# Reading the interface of a three-helix minibinder on a FlgN family protein

The target here is a FlgN family protein from Methylococcaceae, possibly one domain of it. FlgN proteins are known as chaperones in bacterial flagellum assembly. The binder is an 82-residue minibinder built from three helices.

Every verdict on binding below came from a computed prediction of the interface, and the structures are models too. Nothing was measured, so whether any of these designs really binds is unknown.

Target sequence: MTIIENTCPITARLILNGLYLTQQLHDQLNLEAEALKSMQHAESIINIVASKKHLVGQLEQFNTQLSQLLATEKLANNQQDIEEYFQRAETAGLAVSEMADNWAQMRLLWTKCRSLNEQNGASIELLKRHVDRSLHILKGKPQSANTYGPDGSSKSEPFTRSLISV

Starting binder sequence: DDDDDDDNESELQKYLRKIKRKMMSDKQLKAIRILIKIKKAIEELKELIANMDDDDEDKEELEELLETLKKMWEEAASVLNQ

Predicted structure:
């Protein structure tokens, strides 16, 4: 058995798993985009970021394993050499169409993930500016003191003096 | 990013690096949760103060609490912007 005959089934399974991981990352980025619209779902954002961290780690492992498999053919981890791997497998009489389709779908999803990630990053930066801007508005005086009621300028001791000492 | 032409990076590594750079830390996520709670507390406290008589002695204490909540907002916002 040639090296590529031994590695091709492993590579095909690895690429299928990579596609699955990329689909999950895409789903989490979409959930993040929705959660950022409301800005009141902090628990959802926390869970989404944890899931994204996990998926990124798994995709890094996928990428390392893919590089190791390509290196058995003295190929680098780039699109040209991945296509060369597919050609060598096909020349050896191995079925490559499913693996190549899964790879193509995965690359399309990477582009979508990149776009979503850029959009979500911009939404987070707007959130940060809104938070900073809200602080300046909260420090402003003109009408909010009257809306709260009369003059609230006292420096008296906090809430603890009010009730307990009976 | 000016670092995008690292010849040792695969296409996927570039995407993953960009995603990692945009992730909020656990401290920043905690700060967002705290900011949401402070905002809700400020809104409730403003409503309570608005419904109190102008000469109510406790009104002064609640307005001081409101200022304390604004300071807590500043601290949490500082963490978020690290």
């Amino acid at each position: 058995m040639t090296i590529i005959e031994n590695t091709c089934p492993i590579t095909a399974r690895l690429i299928l798993n990579g596609l699955y991981l990329t689909q999950q990352l895409h789903d989490q980025l979409n959930l993040e985009a929705e959660a950022l619209k409301s800005m009141q779902h902090a628990e959802s954002i926390i869970n989404i970021v944890a899931s994204k961290k996990h998926l990124v780690g798994q995709l890094e492992q996928f990428n390392t394993q893919l590089s190791q498999l390509l290196a058995t053919e003295k190929l680098a981890n780039n699109q040209q050499d991945i296509e060369e791997y597919f050609q060598r497998a096909e020349t050896a009489g191995l079925a490559v169409s499913e693996m190549a389709d899964n790879w193509a779908q995965m690359r399309l999803l990477w582009t979508k993930c990149r776009s979503l990630n850029e959009q979500n990053g911009a939404s987070i930066e707007l959130l940060k500016r809104h938070v900073d801007r809200s602080l300046h508005i909260l420090k402003g005086k003109p009408q909010s003191a009257n809306t709260y009621g009369p003059d609230g300028s006292s420096k008296s001791e906090p809430f603890t003096r009010s009730l307990i000492s009976v | 990013d000016d670092d995008d032409d690292d010849d040792n990076e695969s296409e996927l590594q570039k995407y993953l690096r960009k995603i990692k750079r945009k992730m909020m830390s656990d401290k920043q996520l905690k700060a967002i949760r705290i900011l949401i709670k402070i905002k809700k507390a400020i809104e409730e406290l403003k409503e309570l103060i608005a419904n109190m008589d102008d000469d109510d002695e406790d009104k002064e204490e609640l307005e001081e609490l409101l200022e304390t909540l604004k300071k807590m907002w500043e601290e949490a916002a500082s963490v978020l912007n690290q």

## How the starting design sat

In the model, all three binder helices touched the target, which is itself mostly helical. On helix 1, the binder's Leu12 lay against target Phe62, Asn63 and Trp110, while Tyr15 covered Trp110 and Arg114. Two charge pairs flanked them: binder Glu11 with target Arg107, and binder Lys20 with target Glu60. On helix 2, Leu29 met target Ile46 and Val49, and Leu35 met Val131. On helix 3, Trp73 rested among Val131, Ser134, Leu135 and Leu138.

Each variant below was made from the baseline, meaning the best design so far. A variant became the new baseline only if it was predicted to bind better.

## The first loop and the end of helix 3

The Met24Arg/Glu60Gln/Leu80Ile variant bound the target about equally, probably, so the baseline stayed. Met24, in the loop between helices 1 and 2, had packed against target Ile124; Arg24 made only slight contact with Val49 and Lys53. Binder residue 60 had no steady contact before or after. Near the end of helix 3, residue 80 moved from target Lys128 and Val131 to Leu36, Ser123 and Leu127. Isoleucine is as nonpolar as leucine, which may be why this site coped with the swap.

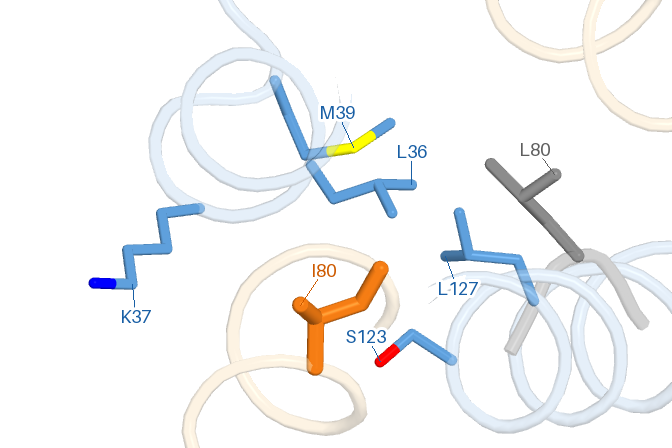
Leu80Ile near target Leu36, Ser123 and Leu127, with the old side chain in gray, the new one in orange and the target's residues in blue. Here and below, any dashes link polar atoms that lie close in one sampled model; some don't hold up in repeat predictions, and the text doesn't count them.

Against the baseline, Leu29Ala/Leu66Met/Leu80Val likely tied on binding, and was not carried forward. Ala29, on helix 2, still touched target Ile46 and Val49 as Leu29 had. Residue 66 faced no target residue steadily in either form. Val80 kept only a light touch on Lys128, and the whole pose shifted. Alanine is small but still nonpolar, which may explain why it remained compatible with the Ile46 and Val49 patch.

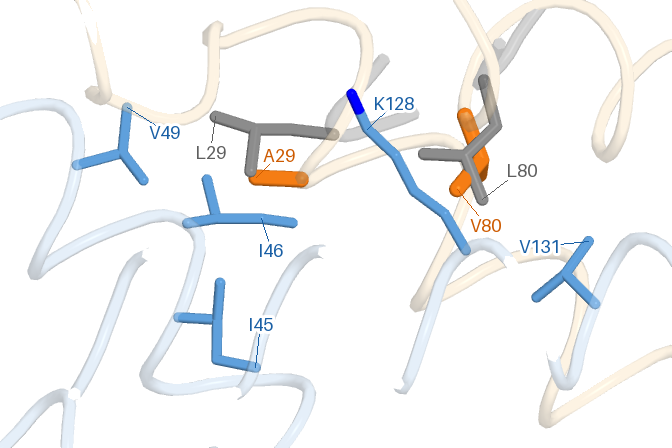
Leu29Ala and Leu80Val, shown with target Ile46, Val49, Lys128 and Val131.

## Helix 1 against the target's helices

For the Ile19Lys/Arg33Tyr/Ala77Leu variant, predicted affinity was lower than the baseline's, and the baseline stayed. Ile19 had packed on target Asn117. Lys19 hydrogen-bonded to Asn117 and reached Val56, but it also sat near Lys52, another positive charge. On helix 2, residue 33 moved from target Ala42 to Ile46, and on helix 3 Leu77 gained Met39. The pose shifted, and Leu16 and Lys20 both lost Val56. Repulsion between Lys19 and Lys52 is one plausible cost, though the three mutations were not separated.

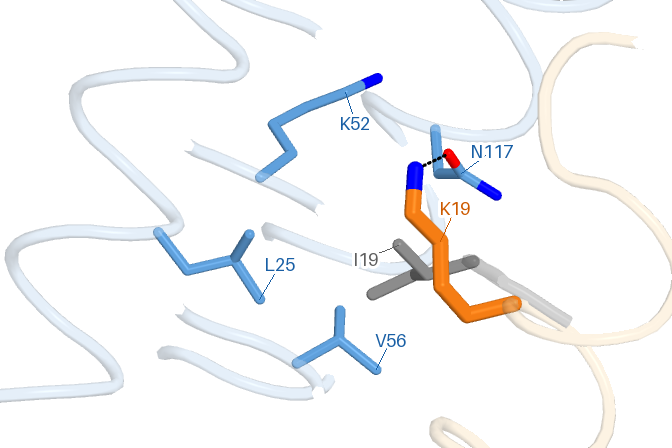
Ile19Lys on helix 1, with target Lys52, Val56 and Asn117.

The Leu12Gly/Ile19Asp/Lys20Glu variant bound the target worse, probably, and was set aside. Gly12 lost all steady contact with Phe62, Asn63 and Trp110, and Asp19 lost Asn117. Lys20 had paired with target Glu60; Glu20 paired with Arg114 instead and packed on Trp110. The pose shifted, and the neighboring Ser10 and Glu11 lost their polar contacts with Asn63 and Arg107. Glycine has no side chain to cover the nonpolar surface that Leu12 had filled, which may have contributed.

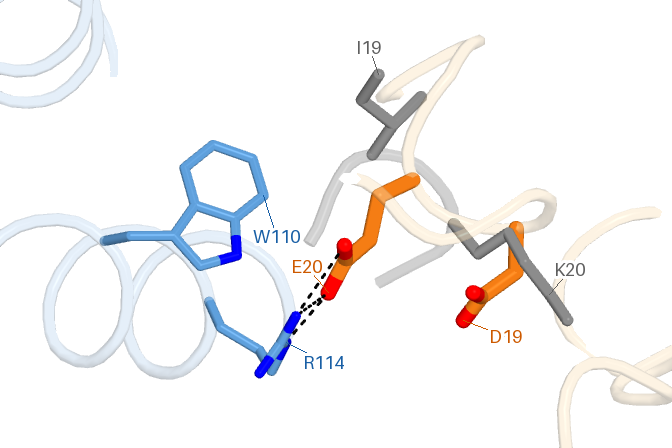
Lys20Glu and Ile19Asp, with target Trp110 and Arg114.

## The middle of helix 2 and the end of helix 1

Against the baseline, Leu35Ser/Asp54Tyr/Leu66Tyr likely lost on binding, so the baseline was unchanged. Leu35 had packed on target Val131; Ser35 only grazed Met39, Leu127 and Val131. Tyr54, in the loop between helices 2 and 3, gave up a faint contact with Pro150, and Tyr66 touched nothing steadily. The pose shifted as well. A small polar serine is a poor match for a nonpolar patch, a likely part of the loss.

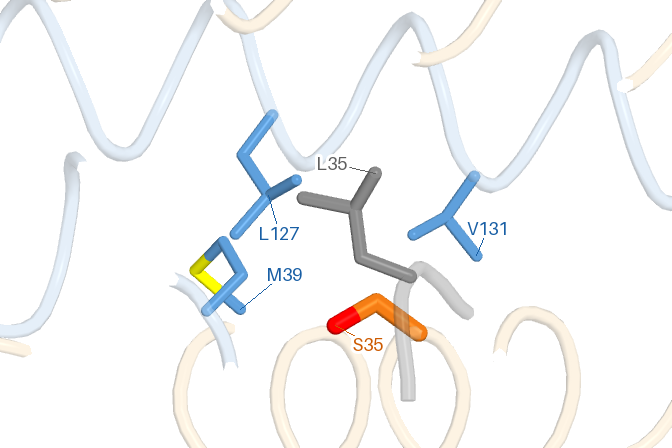
Leu35Ser on helix 2, facing target Met39, Leu127 and Val131.

For Lys22Arg/Asp26Glu/Glu61Asp, predicted affinity was higher than the baseline's, and all three mutations were carried forward. Residue 22, at the end of helix 1, kept its positive charge and now lay close to target Glu118 as well as Asn117. Glu26 came lightly near Lys53, and Asp61 near Thr147. Elsewhere, binder Lys39 formed a salt bridge with target Glu43. Charge attraction at the edges may have helped, but these contacts were mostly light and no single mutation can take the credit.

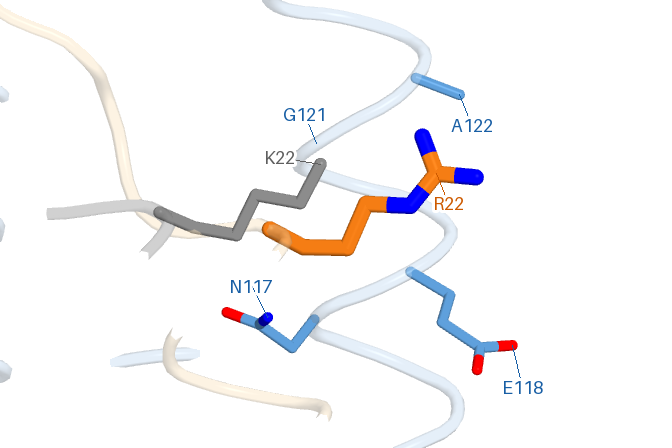
Lys22Arg at the end of helix 1, with target Asn117, Glu118, Gly121 and Ala122.

## Helix 3 along the target's Ser156 to Thr160 stretch

The Lys30Val/Leu65Gln/Val79Arg variant bound the target worse, probably, and the baseline held. Lys30, on helix 2, had packed on target Val166; Val30 only brushed Ile46. Leu65, on helix 3, had lain on Ser156 and Thr160, whereas Gln65 packed on Pro158 and hydrogen-bonded to the backbone of Phe159. Val79 had met Leu126, and Arg79 met nothing steadily. Placing a charged arginine where a nonpolar valine had faced a leucine may have been costly.

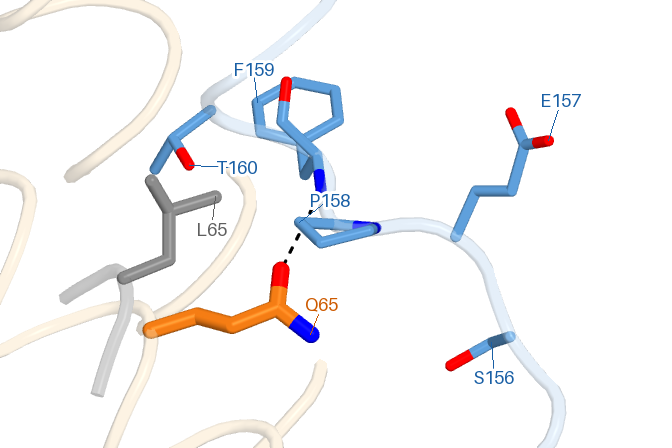
Leu65Gln on helix 3, beside target Ser156, Pro158, Phe159 and Thr160.

Against the baseline, Arg22Ser/Lys39Thr/Leu62Asp likely lost on binding, and none of it was kept. Ser22 hydrogen-bonded to target Asn117 but no longer neared Glu118. Thr39 lost both the salt bridge with Glu43 and the hydrogen bond to the backbone of Gln40. Asp62 left Lys155 and Ser156 for a hydrogen bond to Ser144 and packing on Ala145. Removing two positive charges near target glutamates may have weakened attraction there.

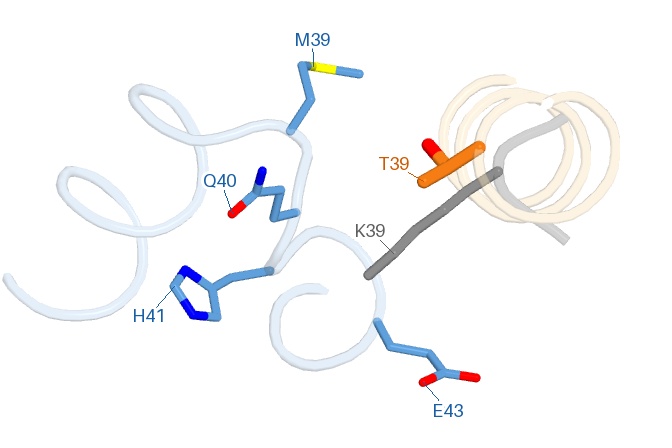
Lys39Thr on helix 2, with target Met39, Gln40 and Glu43.

## Where helices 2 and 3 meet the target's Leu36 and Leu127

For Ala31Val/Lys37Phe/Leu80Gln, predicted affinity was lower than the baseline's, which remained in place. Val31 kept target Lys128 and Val131 and added Leu127. Phe37 traded a hydrogen bond to the backbone of Ser162 for packing on Phe159 and Leu163. Gln80 kept Leu36 and Leu127 and hydrogen-bonded to the backbone of Ser123. Contacts were gained as well as lost, so they do not settle the matter; a polar glutamine among leucines is one possible cost.

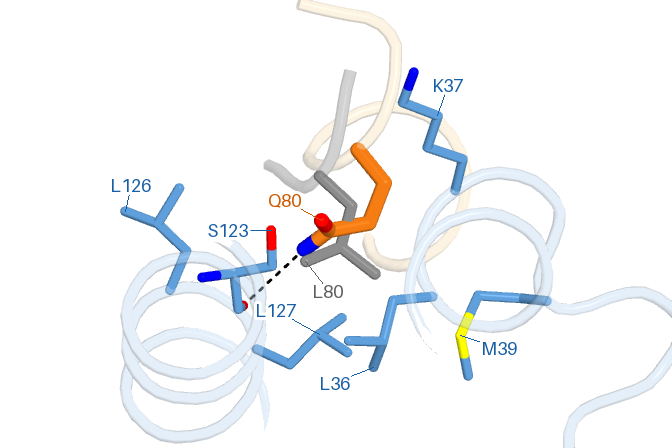
Leu80Gln on helix 3, with target Leu36, Ser123 and Leu127.

The Asp58Glu/Leu80Ile/Asn81Gly variant bound the target about equally, probably, so the baseline did not change. Glu58, early in helix 3, added a hydrogen bond to the backbone of target Lys155. Gly81, near the chain's end, lost the one Asn81 had made to the backbone of Lys37. Ile80 kept Leu36, Ser123 and Leu127 but not Met39. The gain at 58 may have offset the loss at 81.

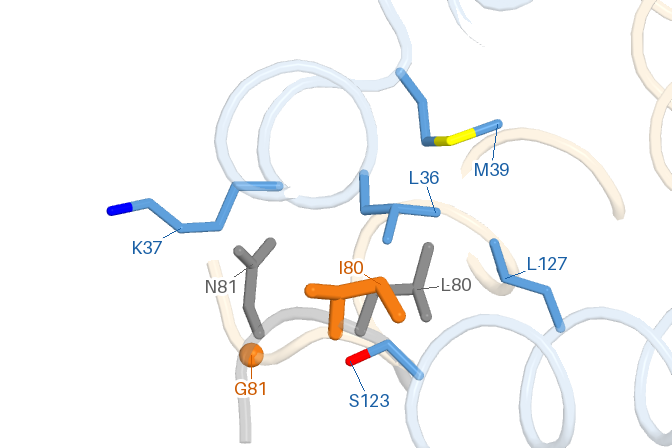
Leu80Ile and Asn81Gly, near target Leu36, Lys37, Ser123 and Leu127.

## The loop by Lys53 and the aromatic site on helix 1

Against the baseline, Ser10Thr/Met23Val/Ala76Thr likely tied on binding, and was not adopted. Thr10, just before helix 1, kept the hydrogen bond to target Asn63 and the packing on Asn77. Val23, in the first loop, held Lys53 but dropped Lys52. On helix 3, residue 76 exchanged a backbone hydrogen bond to His130 for packing on Leu127. Threonine carries the same hydroxyl group as serine, which fits the unchanged contacts at position 10.

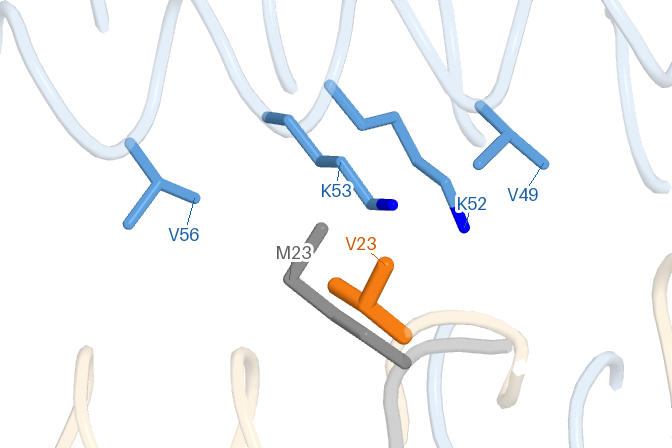
Met23Val in the first loop, with target Lys52 and Lys53.

For Tyr15Phe/Leu48Met/Leu80Val, predicted affinity was higher than the baseline's, and the variant became the new baseline. Tyr15 had packed on target Trp110, Thr111 and Arg114; Phe15 packed on Leu25, Trp110 and Cys113. Met48, on helix 2, stayed on Phe159 as Leu48 had. Val80 kept Ser123 and Leu127 but released Leu36 and Met39. Phenylalanine keeps the ring and drops the polar hydroxyl, which may suit this largely nonpolar site, though the three mutations arrived together.

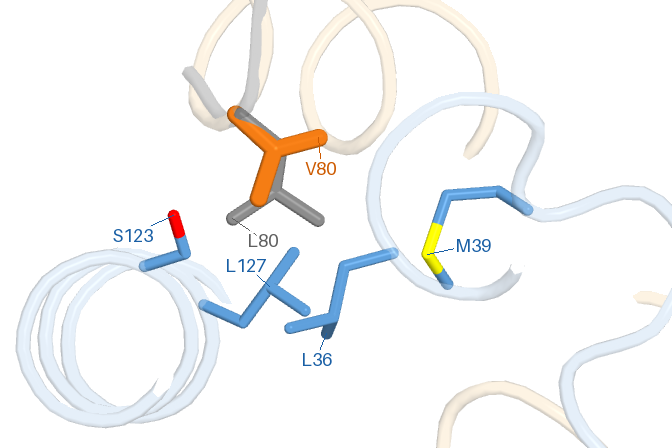
Leu80Val on helix 3, with target Leu36, Met39, Ser123 and Leu127.

The Asp4Glu/Asp7Glu/Arg22Lys variant bound the target about equally, probably, and the baseline stayed. Residues 4 and 7, in the acidic leading tail, had no steady target contact in either form. Arg22 had formed a salt bridge with target Glu118, while Lys22 only skimmed Asn117. Lysine preserves the positive charge, which may explain why so little changed.

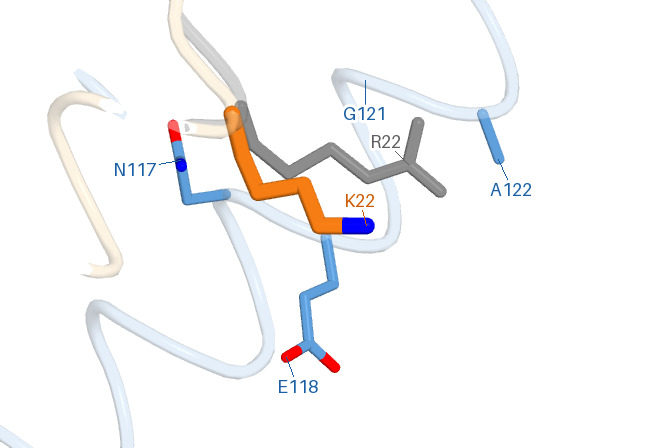
Arg22Lys at the end of helix 1, with target Asn117 and Glu118.

Against the baseline, Phe15Leu/Leu69Met/Glu75His likely lost on binding, and by a large margin; the baseline stood. Leu15 kept target Trp110 and Cys113 and picked up Arg114, but lost Leu25. On helix 3, Met69 held Leu163 only loosely, and His75 added a hydrogen bond to His130. The pose shifted, and Glu11 no longer packed on Arg107. Losing the aromatic ring beside Trp110 may have mattered, although the other two mutations could share the blame.

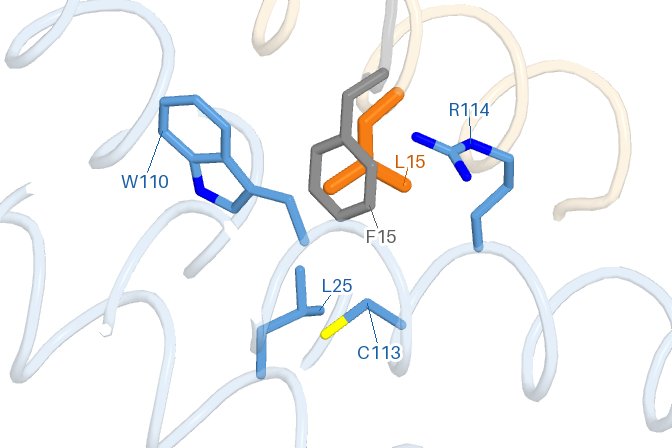
Phe15Leu on helix 1, with target Leu25, Trp110, Cys113 and Arg114.

## Back along helix 2 and into the middle of helix 3

For Ala31Ser/Leu35Met/Leu65Val, predicted affinity was lower than the baseline's, and the baseline was retained. Ser31 kept target Lys128 and Val131, and Met35 kept Leu127 and Val131 while adding Met39. Val65 held Phe159 but lost Ser156 and Thr160. The shorter valine may simply have covered less of the target, though its effect was not isolated.

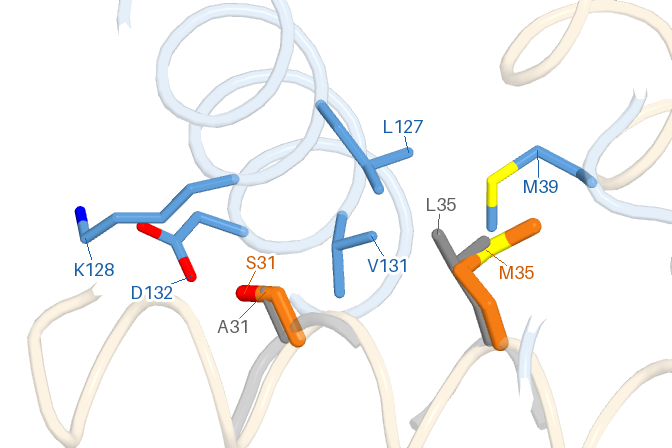
Leu35Met and Ala31Ser on helix 2, with target Met39, Leu127, Lys128 and Val131.

The Met24Pro/Ile34Val/Met72Ile variant bound the target better, probably, and all three mutations were carried forward. Pro24 kept target Val49 and Ile124, and Val34 kept Val131, Leu135 and Val166. On helix 3, Ile72 retained its backbone hydrogen bond to His130 and its packing on Ser134 and Leu138, losing only Ile137. With contacts so alike, the model does not show where the gain came from.

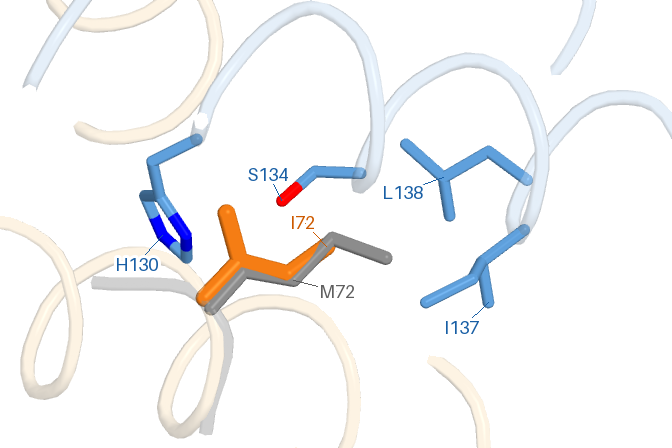
Met72Ile on helix 3, with target His130, Ser134, Ile137 and Leu138.

That last variant was the best design overall, predicted to bind far better than the starting one. It combined Tyr15Phe, Lys22Arg, Met24Pro, Asp26Glu, Ile34Val, Leu48Met, Glu61Asp, Met72Ile and Leu80Val.

Final binder sequence: DDDDDDDNESELQKFLRKIKRRMPSEKQLKAIRVLIKIKKAIEELKEMIANMDDDDEDKEDLEELLETLKKIWEEAASVVNQ

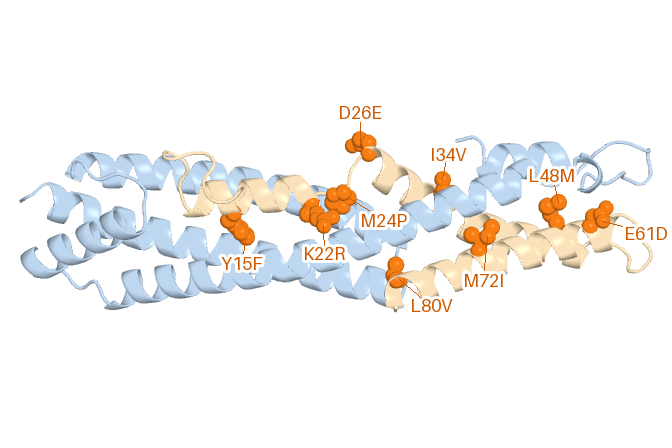
The whole final complex, with the target in pale blue, the binder in pale orange and the side chains that differ from the start as orange spheres.

## What this target wants from a binder

The predictions favor a nonpolar core flanked by well-placed charges. On helix 1, binder position 15 favors an aromatic side chain against target Trp110: phenylalanine appeared in a better variant, leucine in a far worse one. Leucine at 12 and isoleucine at 19 look worth keeping, since glycine at 12 and either charge at 19 appeared only in weaker variants. Lys20 suits target Glu60, and a positive residue at 22 suits the area around Glu118, with arginine or lysine both tolerated.

On helix 2, Leu35 is the safer choice facing Leu127 and Val131, while position 29 tolerated alanine. On helix 3, Leu65 looks preferable to glutamine or valine, and position 80 accepts leucine, isoleucine or valine, with glutamine less promising. In the first loop, proline at 24 belongs to the best design.

The predictions advise against polar or charged side chains facing the nonpolar patches, and against positive charge near Lys52. Most of these lessons come from mutations made together, so they are leads to test one at a time.